# Fitting a minibinder to a Rhizobiaceae DUF309 protein

This site on a DUF309 domain-containing protein from Rhizobiaceae mixes acidic, basic, amide and hydrophobic side chains on a mostly helical surface. A binder must cover the greasy parts without leaving the polar groups stripped of both water and partners. Every structure here, and every gain, loss or tie, is computed rather than measured.

Target: MRSKPVSETARAQAAYRAAYEWPLPPEPYLPGLTKRPDSSDDVHRVAALAPDPTDPNAWRENAAYLAGFRLYNAGFGWEAHEVWEPVWMHAPPHGAERYLLQGLIQLANARLKFAMKRDRAGGRLVGIAAGLLELADYAARGEDVMGVDLPTLLGDTRLASDMPGRTPELHYNA

Starting minibinder: SLERIFSPERLRRLRELRGEVPERYKEMFELNLADLEALSDGSEADREEAMELLEEMIAYYESR

Backbone model:
């Protein structure tokens, strides 16, 4: 199991294109403040690509999972939640992957709250995310989960939870 | 404690949704509910957040 077959590389490249090669919406959706996105937009299309079940070992081939990082880091908290939700729902129950995905969703929700100027709610959600990432890290025994360095993300999230308006930037090791 | 803040009608709707959500959503719903209960037992600012959270939960789960 040391070399990657050509077909795995091709599927990962296709997933990256599906996650990254479309224009971001002109603005993040802020419920009650901006216009609700069309249910046929690219974000919903990419969310619909999430495999059922989620295979944690094939995360590089999961366009919805990858798109969540792109959207989150670009300030699209609501949209990141939308693409990660089916990835989370399809994930194996009671494991590091489920805790990680839930933590990522709560970080997306926090970023949404900060964009809506609801700083108290945002800060509380960062704290909730830190707790979920701690559970993920404990379950993973410090190993990477779906390309995420959990000890680093947990540390960044804890630091952010002590600082007004802060959220961590998110990374996966592609 | 939710009864102190929310009308019986809104709590009834929340309980209906709790029974209606697909199994896949139940874990998330219970986490949201625990968060709602904690906020409702907190400060005045926490209770204001609880009012917002309740309406967000109802809208979210009705769409699922």
């Amino acid at each position: 199991m040391r070399s990657k077959p050509v077909s795995e590389t091709a599927r990962a490249q296709a997933a990256y294109r599906a996650a990254y090669e479309w224009p971001l919406p002109p603005e993040p959706y802020l419920p009650g403040l901006t216009k609700r996105p069309d249910s046929s937009d690219d974000v919903h299309r990419v969310a619909a690509l999430a495999p059922d079940p989620t295979d944690p070992n094939a995360w590089r081939e999961n366009a919805a999972y990858l798109a969540g990082f792109r959207l989150y880091n670009a300030g699209f908290g609501w949209e990141a939640h939308e693409v990660w939700e089916p990835v989370w729902m399809h994930a194996p129950p009671h494991g590091a992957e489920r805790y990680l995905l839930q933590g990522l969703i709560q970080l997306a929700n926090a970023r949404l709250k900060f964009a809506m100027k609801r700083d108290r709610a945002g800060g509380r959600l960062v704290g909730i995310a830190a707790g979920l990432l701690e559970l993920a890290d404990y379950a993973a025994r410090g190993e990477d989960v779906m390309g995420v360095d959990l000890p680093t993300l947990l540390g960044d999230t804890r630091l952010a939870s002590d600082m007004p308006g802060r959220t961590p930037e998110l990374h996966y090791n592609a | 404690s939710l009864e102190r803040i929310f009308s019986p009608e809104r709590l009834r709707r929340l309980r209906e949704l709790r029974g209606e959500v697909p199994e896949r959503y139940k874990e998330m719903f219970e986490l949201n509910l625990a968060d709602l209960e904690a906020l409702s037992d907190g400060s005045e600012a926490d209770r204001e957040e609880a009012m917002e959270l309740l309406e967000e939960m109802i809208a979210y789960y009705e769409s699922r």

Below, positions up to 64 belong to the binder and higher numbers to the target. Initially, binder helix 2 touches W88 and M89 and forms salt bridges with R98 and R124, while helix 3 offers acidic residues to K113, R118, R120 and R124. Each round modifies the incumbent, the best design so far.

## Round 1

The L31N/D35I variant, modelled with the target, is seemingly a much weaker binder. L31 only grazes Q102, whereas D35 forms a salt bridge with R124. Isoleucine cannot supply that charge, but the variant finds no reliable pose, so the cause stays uncertain.

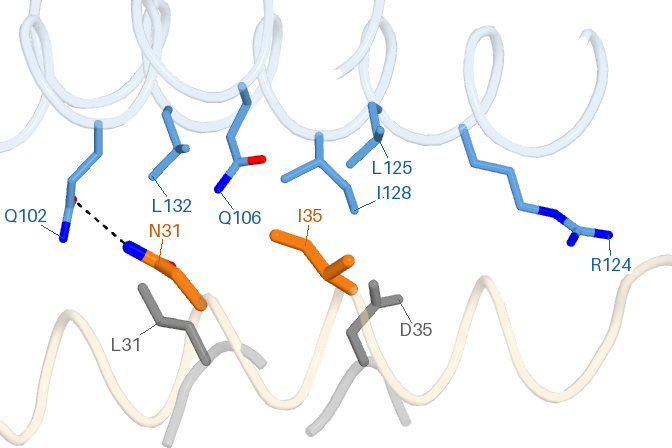
D35I and L31N near target Q102, R124 and I128, with old side chains gray, new ones orange and target residues blue. Only one of the repeated predictions is pictured each time, with dashes for its possible hydrogen bonds; a bond that most other predictions lack is treated as absent in the text.

## Round 2

The predicted outcome of M28F/D35I/E55D for target engagement is a large loss. M28 rests on W88, and E55 has no lasting contact. Again the aspartate that pairs with R124 is removed, and again no dependable complex emerges.

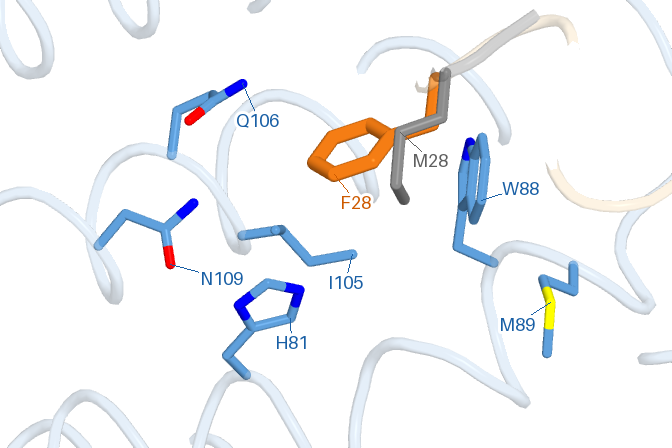
M28F beside target W88, M89 and I105.

## Round 3

Against the target, N32T/D35I is predicted to perform far better than the incumbent, and takes its place. The pose shifts, and I35 trades the R124 salt bridge for a hydrophobic patch of I128, G131 and L132. Where N32 had no steady partner, T32 hydrogen-bonds to Q106 and packs against I128. Y25, M28 and L31 gain packing, while A45 and D46 lose contacts with R120.

Since D35I also appears in both earlier losses, its value seems to depend on its neighbours. Threonine, with both a hydroxyl and a methyl, may suit this border between polar and nonpolar surface.

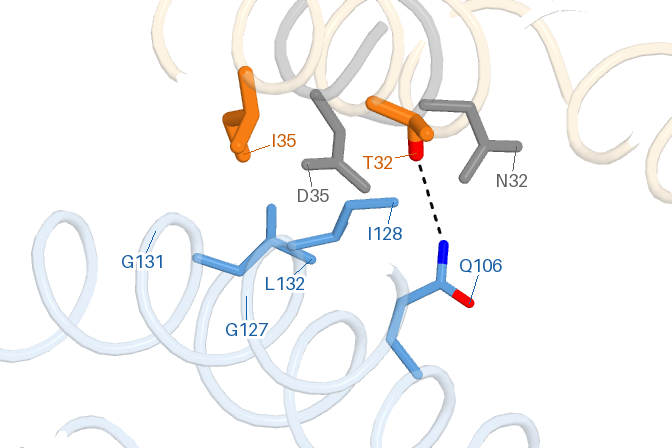
D35I and N32T near target Q106, I128, G131 and L132, with the old binder laid onto the new pose.

## Round 4

Modelled in complex, E49Q/Y60H appears to bind much more weakly, with no trustworthy pose. E49 forms salt bridges with R120 and R124, and Y60 hydrogen-bonds to H81 and E82. Neutralizing a glutamate between arginines is plausibly costly, though the replacements are not separated.

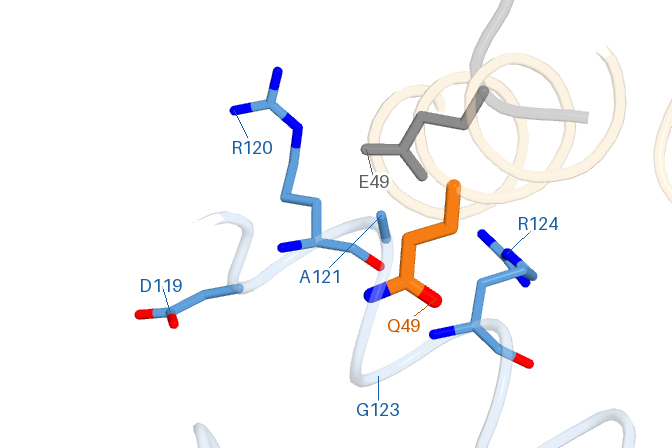
E49Q near target R120 and R124, with the variant laid onto the earlier pose.

## Round 5

For M28F/L31N/L39Q, the computed outcome is an improvement, and all three replacements are carried forward. F28 keeps methionine's contacts with W88, Q102 and I105, reaches Q106, and hydrogen-bonds to Q102 through its backbone. N31 gives up leucine's contact with L132 but also bonds to Q102, as T32 now does. Q39 turns simple packing on G127 into a hydrogen bond with its backbone.

The gain may come from pairing aromatic packing with well-matched amides. M28F and L31N each appeared in an earlier loss, so context evidently matters.

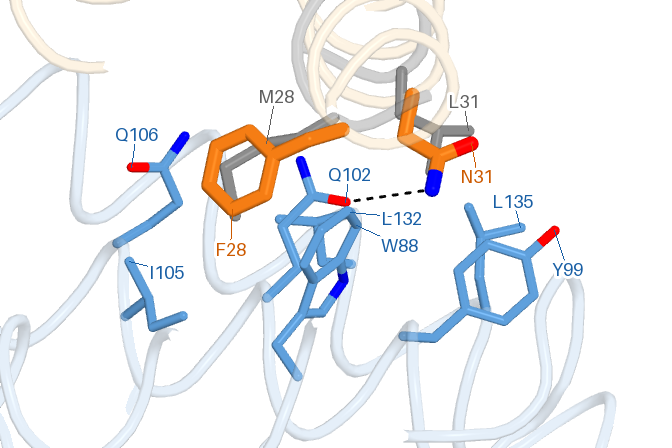
M28F and L31N among target W88, Y99, Q102, I105 and Q106.

## Round 6

F28Y/A45L/E52D is expected to perform far worse than the incumbent. Y28 hydrogen-bonds to Q106 but loses both I105 and the backbone bond to Q102, suggesting that the extra hydroxyl unseats the ring. L45 now leans on R120, while the shorter D52 loses a marginal contact with R118.

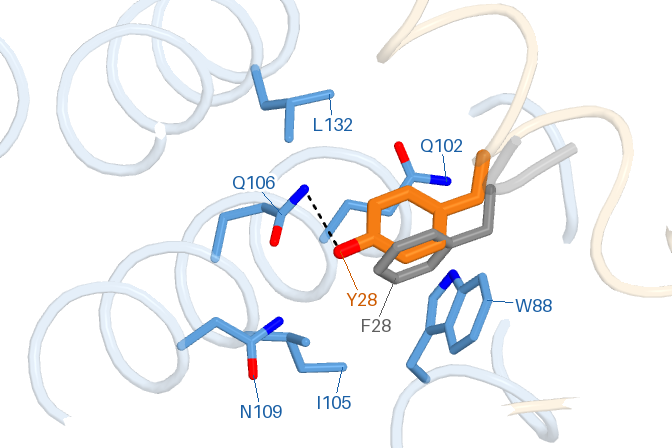
F28Y beside target W88, Q102, I105 and Q106.

## Round 7

In the model, Q39V/A50V/Y61I looks like a much weaker binder. Valine cannot reproduce Q39's hydrogen bond to the G127 backbone, and I61 loses tyrosine's bond to H81. V50, like alanine, only brushes R124. New contacts with A121 apparently do not compensate for the missing polar ones.

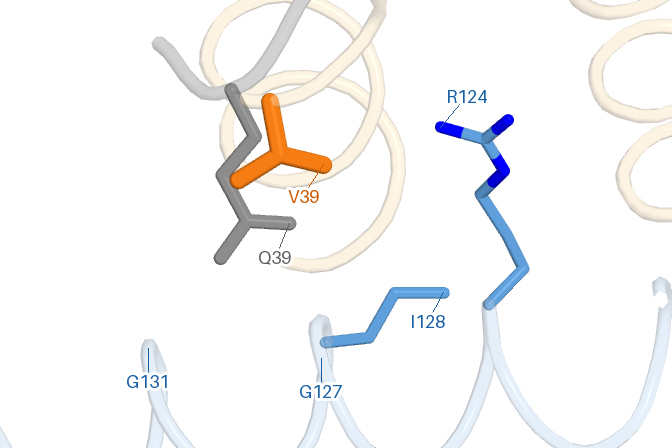
Q39V near target R124 and G127.

## Round 8

A38E/Q39L/L53I brings a large predicted loss in engagement. A38 has no steady contact, Q39 bonds to G127, and L53 lies against R124 and L125. Losing the glutamine is again a candidate cause, but without a credible pose the contacts cannot settle it.

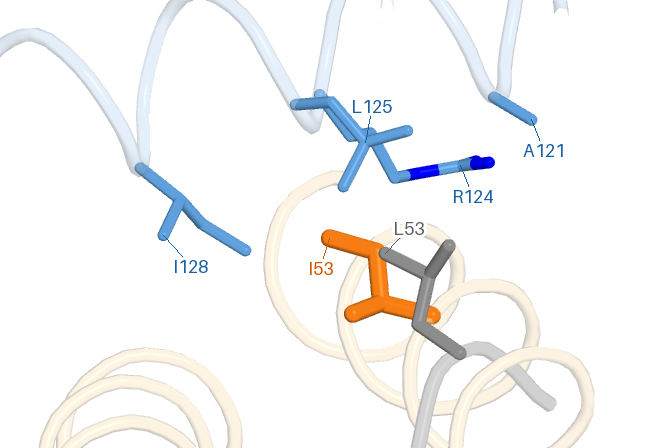
L53I near target R124, L125 and I128.

## Round 9

Against the target, R24Q/E27W/T32H is computed to fare far worse than the incumbent. Q24 preserves the contact with M89. W27 packs against R98, Y99 and Q102, but forfeits glutamate's salt bridge to R98 and hydrogen bond to the H94 backbone. H32 bonds to Q106 instead of Q102. Added bulk seems a poor substitute for these polar links.

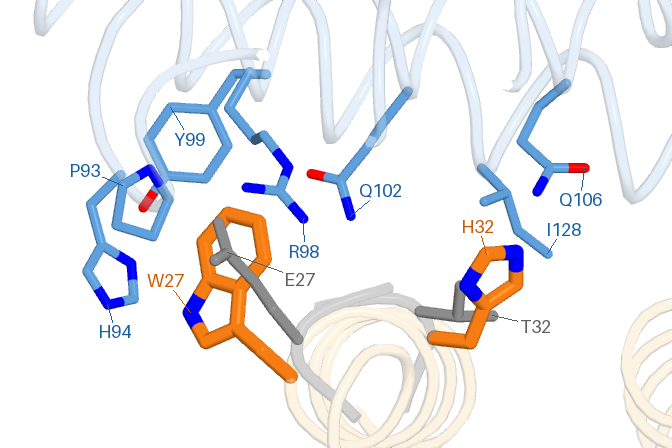
E27W and T32H near target H94, R98, Q102 and Q106.

## Round 10

The modelled I35P/A45L/D46L variant is apparently a far weaker binder. P35 retains I128 but loses G131 and L132, and proline probably disturbs helix 2. L46 swaps aspartate's salt bridge with R124 for a backbone hydrogen bond. L45 again packs against R120, without rescuing the design.

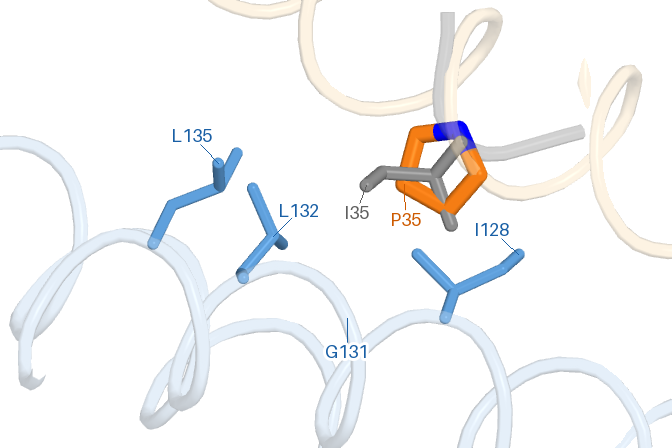
I35P beside target I128, G131 and L132.

## Round 11

The computed effect of D46A/E56H/Y60H is a large loss. A46 surrenders the salt bridge to R124, and H56 merely touches K113, where glutamate paired with both K113 and R118. H60 stays against H81 and hydrogen-bonds to H81 and E85 instead of E82. Removing acids from opposite the basic patch is the likeliest explanation.

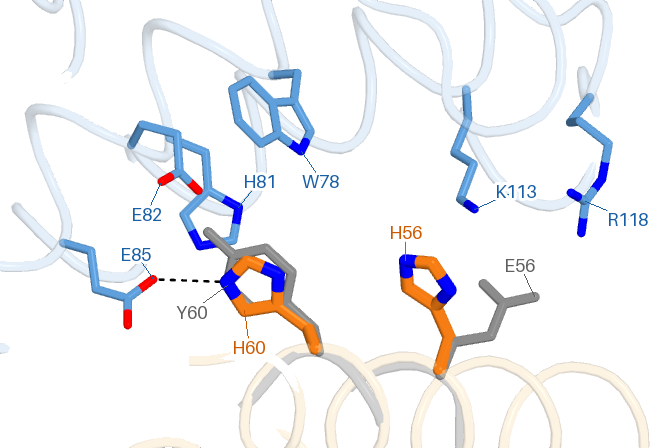
Y60H and E56H near target H81, E85, K113 and R118.

## Round 12

E27Q/I35Q/L53K is predicted to fall far below the incumbent. The binder adopts a different pose: Q35 leaves the hydrophobic patch for Q106, and K53 abandons R124 and L125 to pair with E85. Q27 keeps only a hydrogen bond to R98. Making two nonpolar contact residues polar may remove what holds the helices in register.

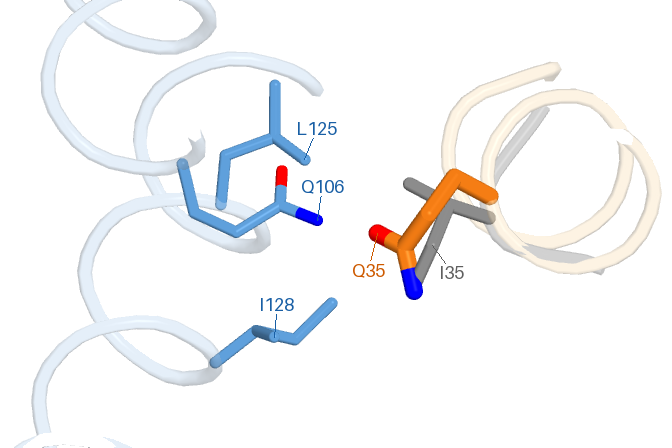
I35Q near target Q106, L125 and I128, with the old binder laid onto the new pose.

## Round 13

Modelled with the target, Y25W/E56D seems about equal as a binder, and the incumbent stays. W25 covers E85, W88 and M89 as tyrosine does, without the hydrogen bond to E85. D56 keeps R118 but no longer reaches K113. Preserving a ring and a negative charge may be enough here.

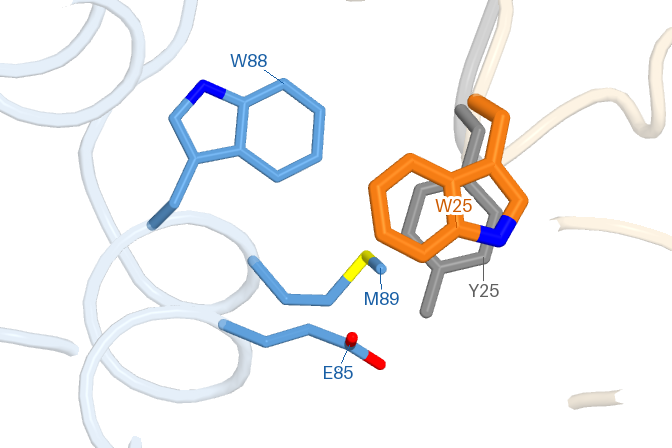
Y25W against target E85, W88 and M89.

## Round 14

The predicted result of R47G/L53I/Y60H is better engagement, making this the new incumbent. I53 keeps R124 and exchanges L125 for I128, joining T32 and I35 on that residue. H60 still packs against H81 and moves its hydrogen bond from E82 to E85. Position 47 has no steady contact before or after.

No single replacement can claim the gain, but it suggests that the losses in rounds 4, 8 and 11 owe more to the replacements accompanying Y60H or L53I.

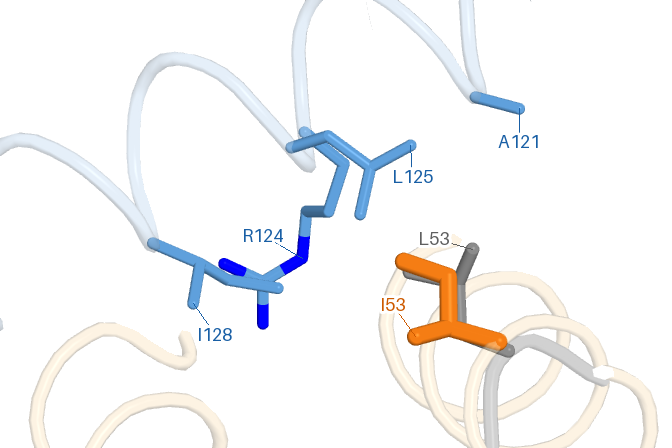
L53I against target R124 and I128, with L125 nearby.

## Round 15

Y25R/N31F/T32N is expected to do far worse than the incumbent. R25 forms a salt bridge with E85 and still touches W88 and M89, while F31 reaches G131, L132 and L135. However, positions 31 and 32 both lose their hydrogen bonds to Q102, and E27 leaves P93 and H94. Those losses probably outweigh the new packing.

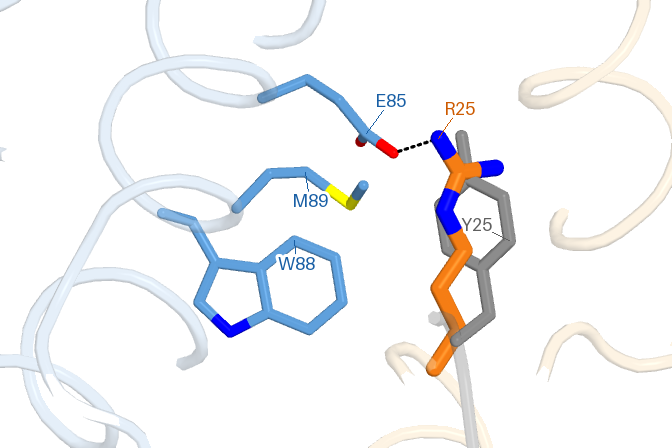
Y25R beside target E85, W88 and M89.

## Round 16

In the modelled complex, F28I/Q39R/R64Q appears to be a much weaker binder. I28 loses I105, Q106 and the backbone bond to Q102. R39 retains G127 but loses the hydrogen bond to R124, whose charge may repel it. Q64 has only a hydrogen bond to E82, where arginine formed salt bridges with E82 and E85.

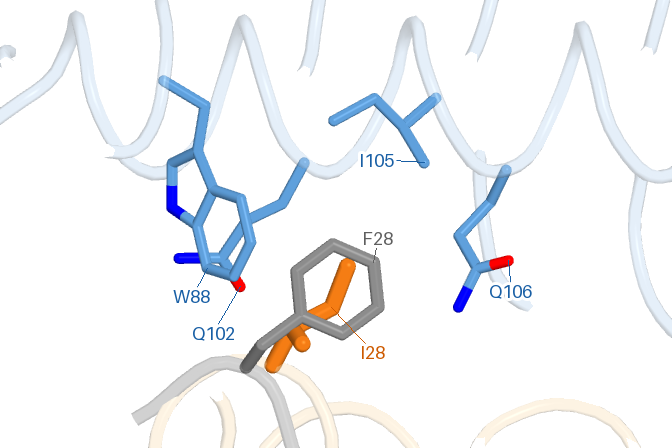
F28I among target W88, Q102, I105 and Q106.

## What the target wants

The best design comes from round 14 and carries M28F/L31N/N32T/D35I/L39Q/R47G/L53I/Y60H. It is predicted to bind far better than the start, with a confidently modelled interface.

Final sequence: SLERIFSPERLRRLRELRGEVPERYKEFFENTLAILEAQSDGSEADGEEAMEILEEMIAHYESR

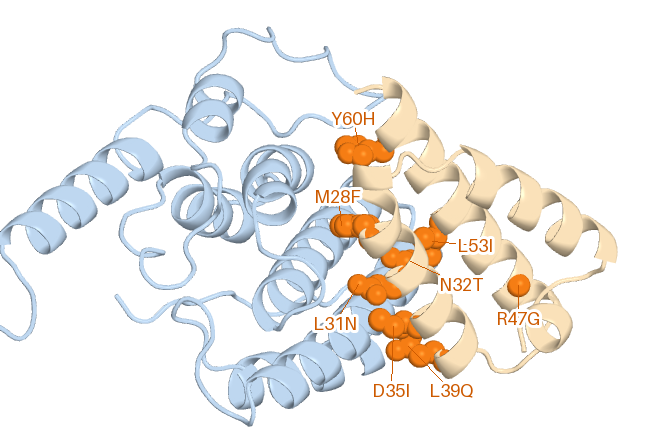
The final complex, with the target pale blue, the binder pale orange and the changed side chains as orange spheres.

Because replacements were made in groups, preferences at single positions remain inferences. The predictions favor a nonpolar centre: phenylalanine at 28 against W88 and I105, isoleucines at 35 and 53 around I128, and an aromatic ring at 25 over W88 and M89. Alongside it they favor neutral hydrogen-bonding groups, with N31 and T32 meeting Q102, T32 also meeting Q106, and Q39 reaching R124 and the G127 backbone.

At the edges they favor complementary charge: E27 for R98, and D46, E49 and E56 for the basic patch of K113, R118, R120 and R124. The acidic E82 and E85 are answered by R64, with H60 also bonding to E85.

The predictions argue against neutralizing those charges, putting proline or a polar side chain at 35, putting lysine at 53, altering the ring at 28, or trading the hydrogen bonds around Q102 for bulk.